Mutations in a helical minibinder against a YqeG family phosphatase

A helix-borne tryptophan, with a proline, a phenylalanine and an arginine nearby, marks the site addressed here on the YqeG family HAD IIIA-type phosphatase from a Clostridiaceae bacterium. The binder has 68 residues and meets this target with two helices. All structures and binding outcomes are computed predictions, not assay measurements.

Target sequence: MLKRWYENSLKPDYRAKDLLSIDWAEFKANGIKFVFLDIDNTLAKHGSRQADDYAREAVNLIESFDLSICILSNALSDRIADYANSLNVSYMAQANKPSTKKILRKLTELNLQPEQTLMIGDQIFTDIWAGKRAGCVTIMVEQRFANEAIQIRFKRKLERFLFNRYEKFS

Starting binder sequence: SRVAELRQEVRLFRDQIIDLAQSIQAIAEDGADDPPNALEVRFAKLLLAAMIAQYERVVRRLRRAERQ

Computed backbone of the complex, before any changes:
């Protein structure tokens, strides 16, 4: 029960090193039309108000496949608006991830199904969980500016505890 | 260094515990009467308890490493 819940709710459908390494052509061919992107450690260094060259290149690549982008953030700050405007993409602040209310409302407004949508981020408990709950296709990317070895140790410890407890009986 | 790595791990667990707790509240607000949400909150609370237990273990390891 707990292991299955983890796999269905918190395990990303796909993993990628970064936005540039994603096979956008394949996702487009499989019916993807729209992309929700997290901002911090996915597109931007935490706290940024302006896109850097990586973020511009990623947005240009995605849009070259005729995929539309919305930045989706839990933050309240005008920083999200400034950052999205610097890339000329739409945004939604105060998303309250993993809540799906704003995600599903946006998709209804666009006449899109969740299965036609990517949710991309670096955080399991917000980005991935929100995407899985909404029925979107989820991609987890590595954090741009974090120590990956420590993230791997954290994930390994968590999984060992969950699978140990889940499989125990007596 | 070992101490520096353990300090980073402590921060990661603390931040993830806070994020998970806030995320559980967000799910509860999505639909209190929806049975799938109630079950999801139960599983997420079990995960939160597991993360707190692991946080405490990492803190003890950090304290031991700092004394050396």
């Amino acid at each position: 029960m707990l292991k299955r819940w983890y796999e269905n709710s918190l395990k990303p459908d796909y993993r990628a090193k970064d936005l540039l390494s994603i096979d956008w052509a394949e996702f487009k061919a499989n019916g993807i039309k729209f992309v929700f992107l997290d901002i911090d450690n996915t597109l931007a260094k935490h706290g940024s108000r302006q896109a850097d060259d990586y973020a511009r290149e990623a947005v240009n690549l995605i849009e070259s496949f005729d995929l539309s982008i919305c930045i989706l953030s839990n933050a309240l700050s005008d920083r999200i608006a400034d950052y999205a405007n610097s890339l000329n993409v739409s945004y939604m602040a105060q998303a309250n991830k993993p809540s799906t209310k704003k995600i599903l409302r946006k998709l209804t407004e666009l006449n899109l199904q969740p299965e036609q949508t990517l949710m991309i981020g670096d955080q399991i408990f917000t980005d991935i969980w929100a995407g899985k709950r909404a029925g979107c296709v989820t991609i987890m990317v590595e954090q741009r500016f974090a120590n990956e070895a420590i993230q791997i140790r954290f994930k390994r410890k968590l999984e060992r505890f969950l699978f140990n407890r889940y499989e125990k009986f007596s | 260094s070992r101490v520096a790595e353990l300090r980073q791990e402590v921060r990661l667990f603390r931040d993830q515990i806070i994020d998970l707790a806030q995320s559980i509240q967000a799910i509860a607000e999505d639909g209190a009467d929806d049975p799938p949400n109630a079950l999801e909150v139960r599983f997420a609370k079990l995960l939160l308890a597991a993360m707190i237990a692991q946080y405490e273990r990492v803190v003890r390891r950090l304290r031991r490493a700092e004394r050396q």

Each step mutates the parent sequence, meaning the best binder so far, and is compared with it. Mutations are carried forward only where stated. Residues belong to the binder unless identified as the target's.

1. Following S23F+M51V, the binder is predicted to bind far more weakly. In the parent, Ser23 nestles against target Pro98 and Trp129 and hydrogen-bonds to the backbone of target Phe125, while Met51 touches target Phe125 and Phe154. The variant cannot be placed reliably, and the two effects are not separated here.

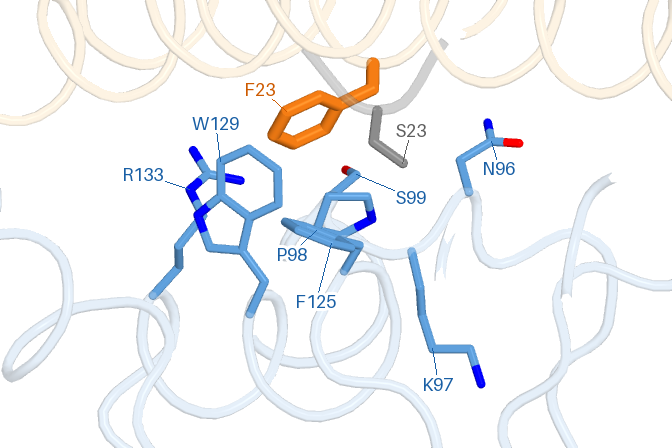
S23F (old side chain gray, new orange) among target residues in blue, including Pro98, Phe125 and Trp129. In every panel, a dashed line is a polar contact in that particular model; the discussion ignores those that don't recur across predictions.

2. Applied to the parent sequence, F13Y+S23V is predicted to be highly detrimental. Tyr13 keeps the contact with target Phe154. Val23 still meets target Pro98 and Trp129 but has no hydroxyl for the backbone hydrogen bond, a plausible cost, although Tyr13 may also contribute.

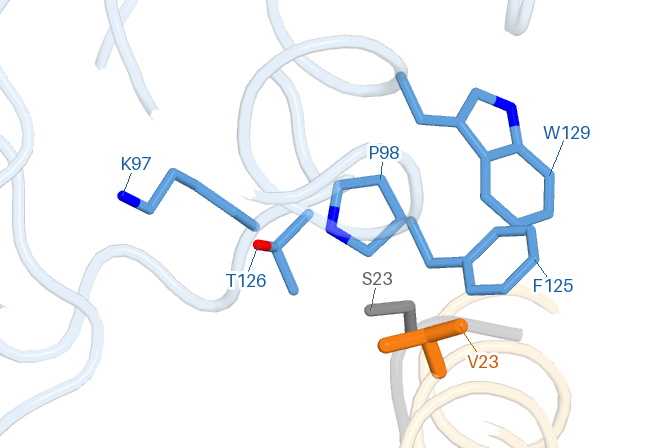
S23V with target Pro98, Phe125, Thr126 and Trp129.

3. Judged against the parent sequence, E5A+I27G has a much looser predicted hold. Ala5 forfeits the salt bridge to target Arg153, and Gly27 loses the isoleucine's packing against target Pro98, Trp129 and Arg133. Glycine may also loosen the first helix. New contacts from Asp34 and Pro36 apparently do not compensate.

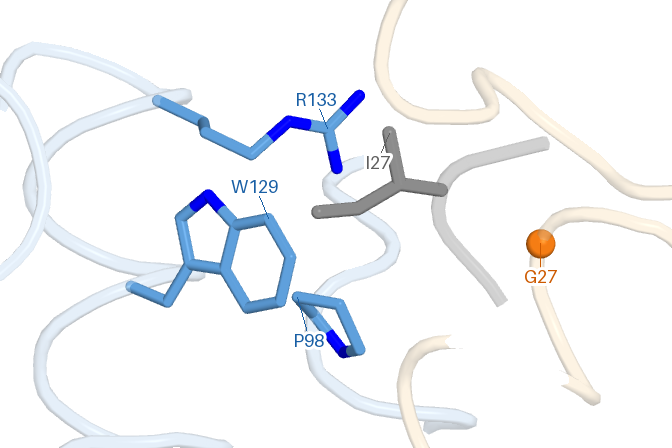
I27G with target Pro98, Trp129 and Arg133.

4. The predicted affinity conferred by I27E trails the parent's by a wide margin. No dependable complex emerges. Although target Arg133 is close, a carboxylate is probably ill suited to the proline and tryptophan rings that Ile27 covers.

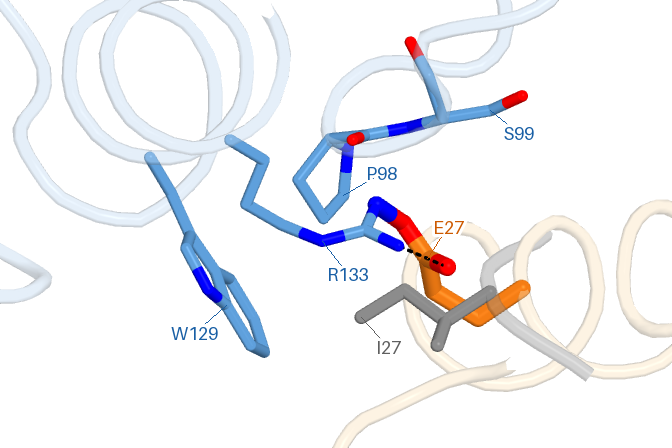
I27E with target Pro98, Ser99, Trp129 and Arg133.

5. With Q8M+L20D, computed affinity worsens. Met8 loses the glutamine's contacts with target Asn147 and Ile150. Leu20 lies against target Phe125 and Trp129, whereas Asp20 pairs with target Lys155 in a shifted pose. The aromatic patch may disfavor charge, but neither mutation is tested alone.

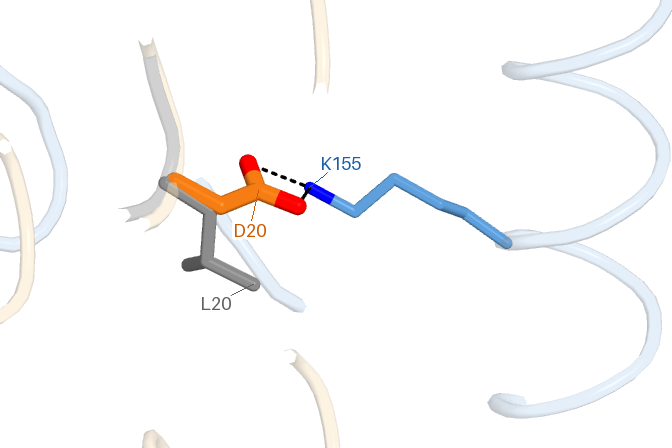
L20D with target Lys155, the old binder overlaid on the new pose.

6. Following E40M+Q54W, modelled binding is far weaker. Glu40 hydrogen-bonds to target Trp129 and forms a salt bridge with target Arg133, roles that methionine cannot fill. Gln54 only grazes target Lys157 and Phe161, where tryptophan would add bulk. The variant's placement is uncertain, and either mutation could be responsible.

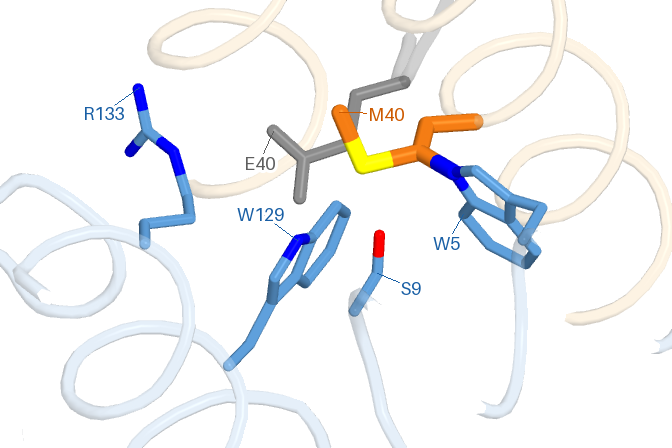
E40M with target Trp5, Ser9, Trp129 and Arg133.

7. Applied alone, S23F is predicted to be detrimental. Phe23 contacts target Pro98, Ser99, Trp129 and Arg133, but the backbone hydrogen bond disappears and the binder docks differently. The ring seems too large for the space that serine occupies.

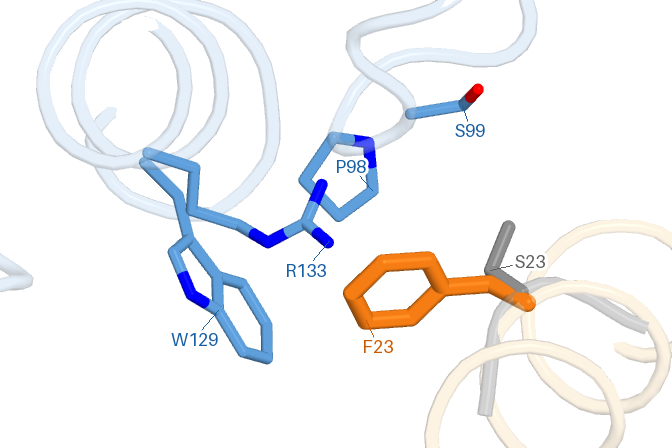
S23F with target Pro98, Ser99, Trp129 and Arg133, the old binder overlaid on the new pose.

8. Relative to the parent sequence, E9Q+L20P has a far looser computed hold. No trustworthy binding geometry results. Gln9 lacks the charge that pairs with target Lys157, and proline probably distorts the first helix while removing the leucine that covers target Phe125 and Trp129.

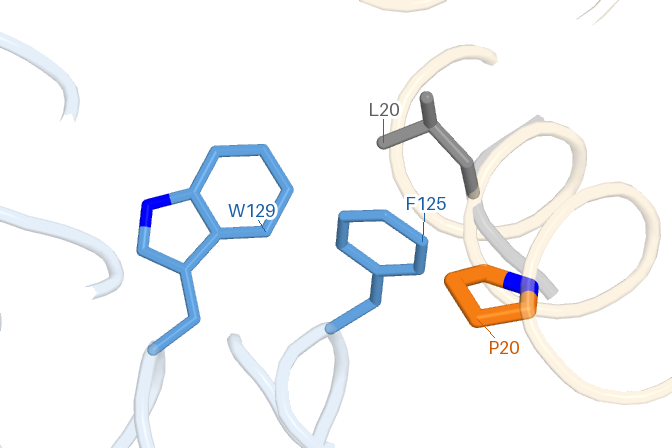
L20P with target Phe125 and Trp129, the variant overlaid on the earlier pose.

9. The affinity expected for M51F falls below the parent's. Met51 touches target Phe125 and Phe154; Phe51 instead meets target Phe154, Lys155 and Leu158. The binder shifts, and Glu9 loses its salt bridge to target Lys157. A flexible side chain may fit here more readily than a rigid ring.

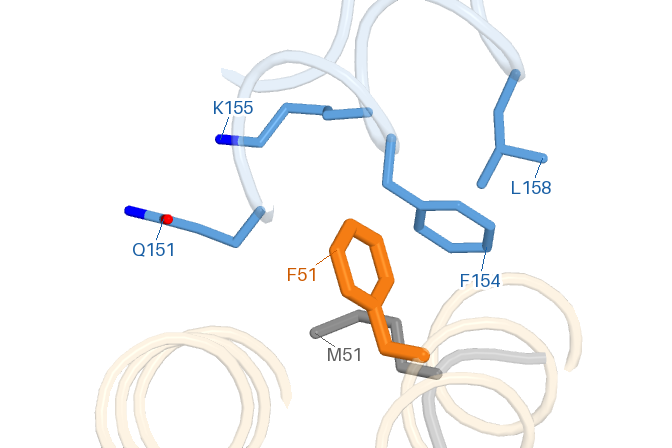
M51F with target Phe154, Lys155 and Leu158, the old binder overlaid on the new pose.

10. With E40K, predicted affinity worsens sharply. The binder has no well-defined position on the target. Charge reversal would put a cation beside target Arg133, suggesting that the acidic group at position 40 matters.

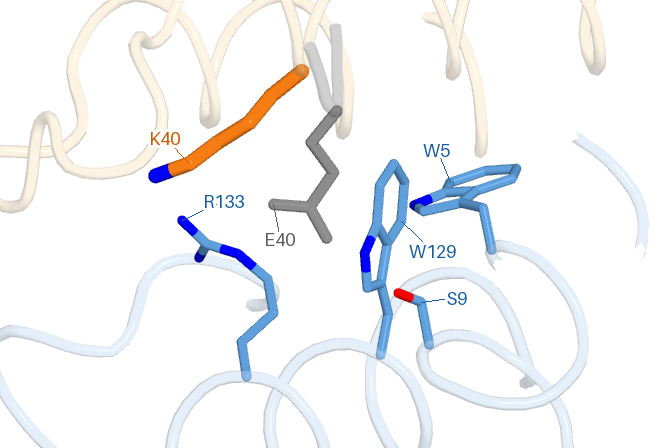
E40K with target Trp129 and Arg133, the variant overlaid on the earlier pose.

11. Following L20F, the binder is predicted to bind about as strongly as before. Phe20 covers the same target residues, Phe125 and Trp129. Ile24 gains contact with target Trp129, while Asp30 loses its salt bridge to target Arg133. A larger hydrophobe appears tolerated without net benefit, and Leu20 stays.

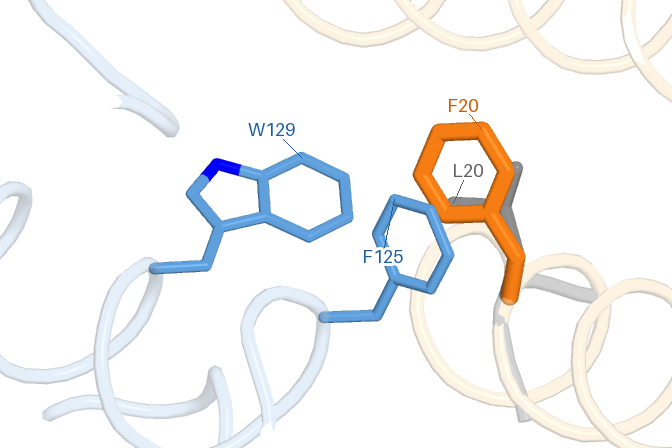
L20F with target Phe125 and Trp129.

12. Applied to the parent sequence, E40D is predicted to be beneficial. Asp40 retains the salt bridge to target Arg133, rests against target Trp129 instead of hydrogen-bonding to it, and gains hydrogen bonds to target Trp5 and Ser9. The shorter side chain seems to position the same charge among more partners. E40D is carried forward.

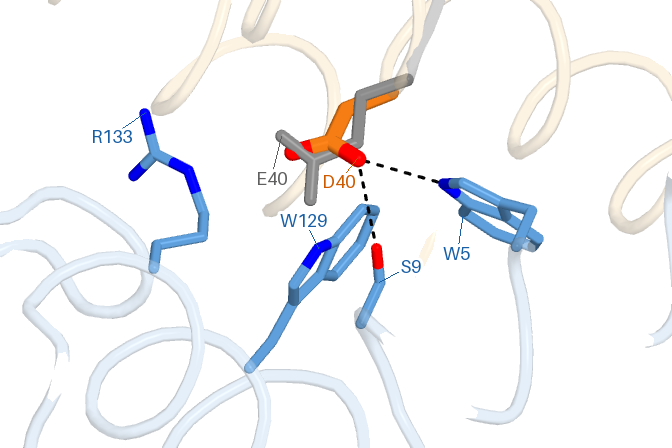
E40D with target Trp5, Ser9, Trp129 and Arg133.

13. Judged against this new parent, D19Q has a looser modelled hold. Asp19 only brushes target Gln123, and Gln19 is similarly marginal at target Asn74. The binder shifts and Glu9 parts from target Lys157, but the local contacts do not explain why.

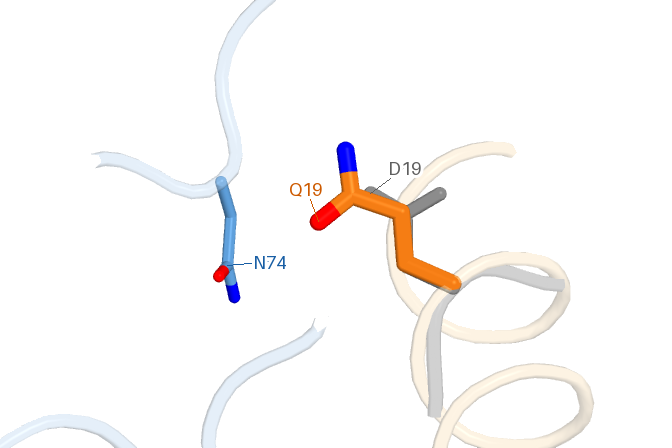
D19Q with target Asn74, the old binder overlaid on the new pose.

14. The computed affinity of I24V+E29D lags far behind the parent's. Val24 loses a faint contact with target Trp129. Glu29 hydrogen-bonds to target Asn96 and, through its backbone, to target Lys101; Asp29 keeps neither bond, and the pose shifts. Both side chains are shorter, so lost reach at either may contribute.

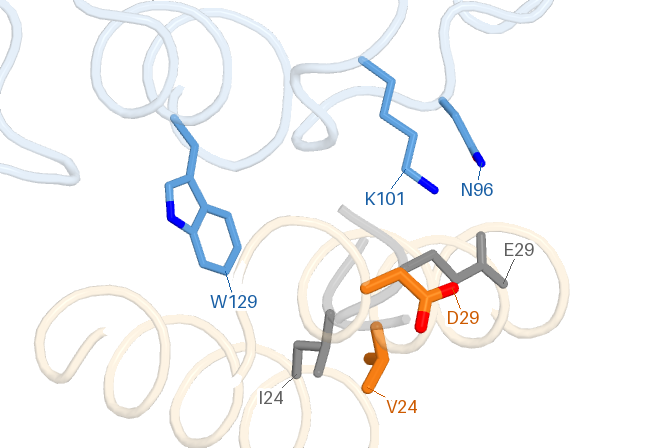
I24V+E29D with target Asn96, Lys101 and Trp129.

15. With D19Q+F43M, predicted affinity improves. Gln19 now lies against target Thr126, and Met43 keeps the phenylalanine's contacts with target Met1, Leu2 and Trp5. Since D19Q alone is unfavorable, F43M accounts for the difference from step 13, perhaps because methionine adapts better to the target's N-terminal helix. Its effect without Gln19 is untested. Both mutations are carried forward.

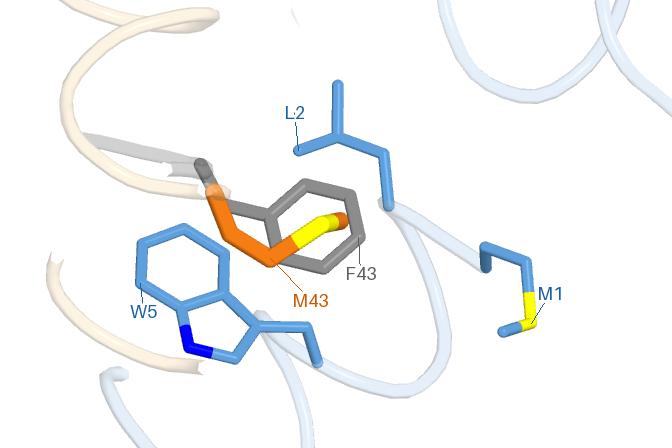
F43M with target Met1, Leu2 and Trp5.

16. Following Q16E, binding is expected to be far weaker. Gln16 hydrogen-bonds to target Gln123 and sits against target Phe125 and Phe154, whereas Glu16 makes no lasting contact. The side chains are nearly identical in shape, so the likely penalty is burying a charge beside aromatic rings.

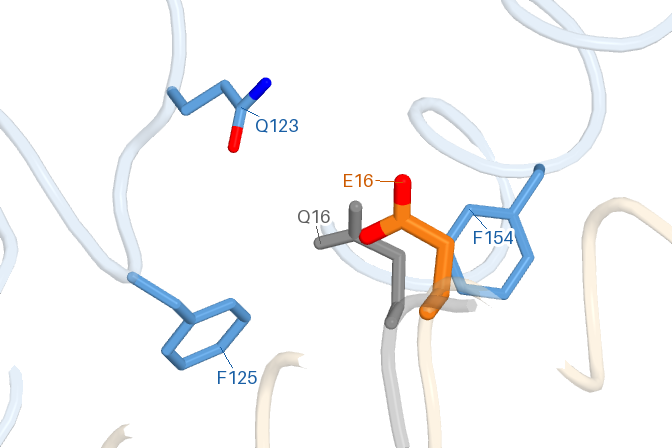
Q16E with target Gln123, Phe125 and Phe154.

17. Applied to the parent sequence, E5D is predicted to be roughly neutral. Asp5 preserves the salt bridge to target Arg153 and also touches target Ile150. Either acid appears adequate, and Glu5 stays.

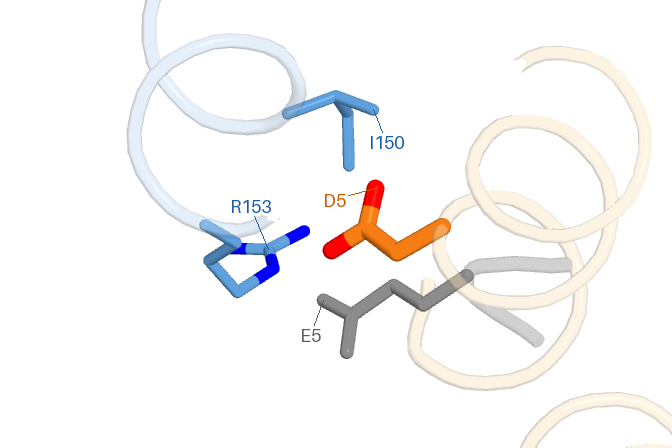
E5D with target Ile150 and Arg153.

18. Compared with the parent sequence, F13W+A44G has a firmer predicted hold. Phe13 contacts only target Phe154, while Trp13 spans target Phe154, Leu158 and Phe161. Gly44 largely gives up the alanine's packing against target Trp5 and Trp129, but Leu39 now reaches target Trp5 and Leu47 reaches target Tyr166. Broader aromatic coverage or a resettled second helix could explain the gain; neither mutation is isolated. Both are kept.

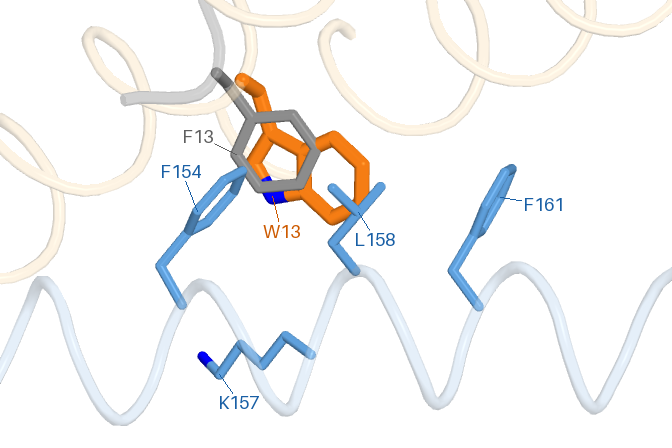
F13W with target Phe154, Lys157, Leu158 and Phe161.

The best design overall is that of step 18, which carries F13W+D19Q+E40D+F43M+A44G. It is predicted to bind far better than the starting binder, with a confidently modelled interface.

Final binder sequence: SRVAELRQEVRLWRDQIIQLAQSIQAIAEDGADDPPNALDVRMGKLLLAAMIAQYERVVRRLRRAERQ

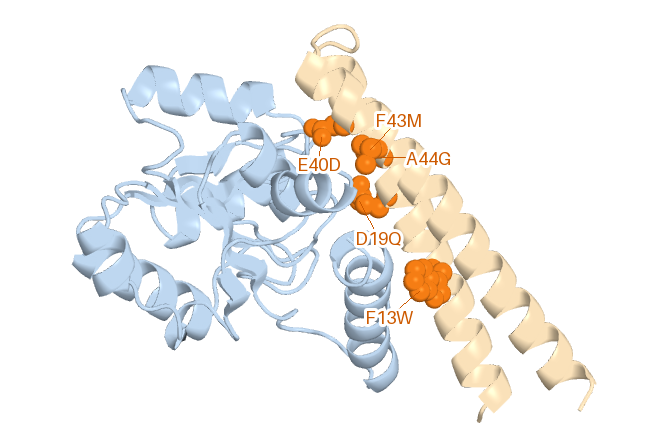
The final complex, with the target pale blue, the binder pale orange and side chains differing from the start as orange spheres.

Against this target, the predictions favor nonpolar cover for two patches. Target Pro98, Phe125 and Trp129 suit leucine or phenylalanine at binder position 20, isoleucine at 27 and a small, hydrogen-bonding serine at 23. The target helix running from Ile150 to Tyr166 is covered by Leu12, Trp13, an uncharged Gln16, Leu47 and a flexible Met51. Trp13 is favored in combination with Gly44, and Met43, beside target Leu2 and Trp5, in combination with Gln19.

Around these patches, the predictions favor acids facing the target's basic residues: aspartate over glutamate at binder position 40 for target Arg133, and either acid at 5 for target Arg153. The best design also retains the polar contacts of Glu9, Glu29 and Asp30. Single mutations argue against glutamate at 16 or 27, lysine at 40, and phenylalanine at 23 or 51. Paired mutations argue, less certainly, against aspartate or proline at 20, valine at 23, glycine at 27 and shorter side chains at 24 and 29.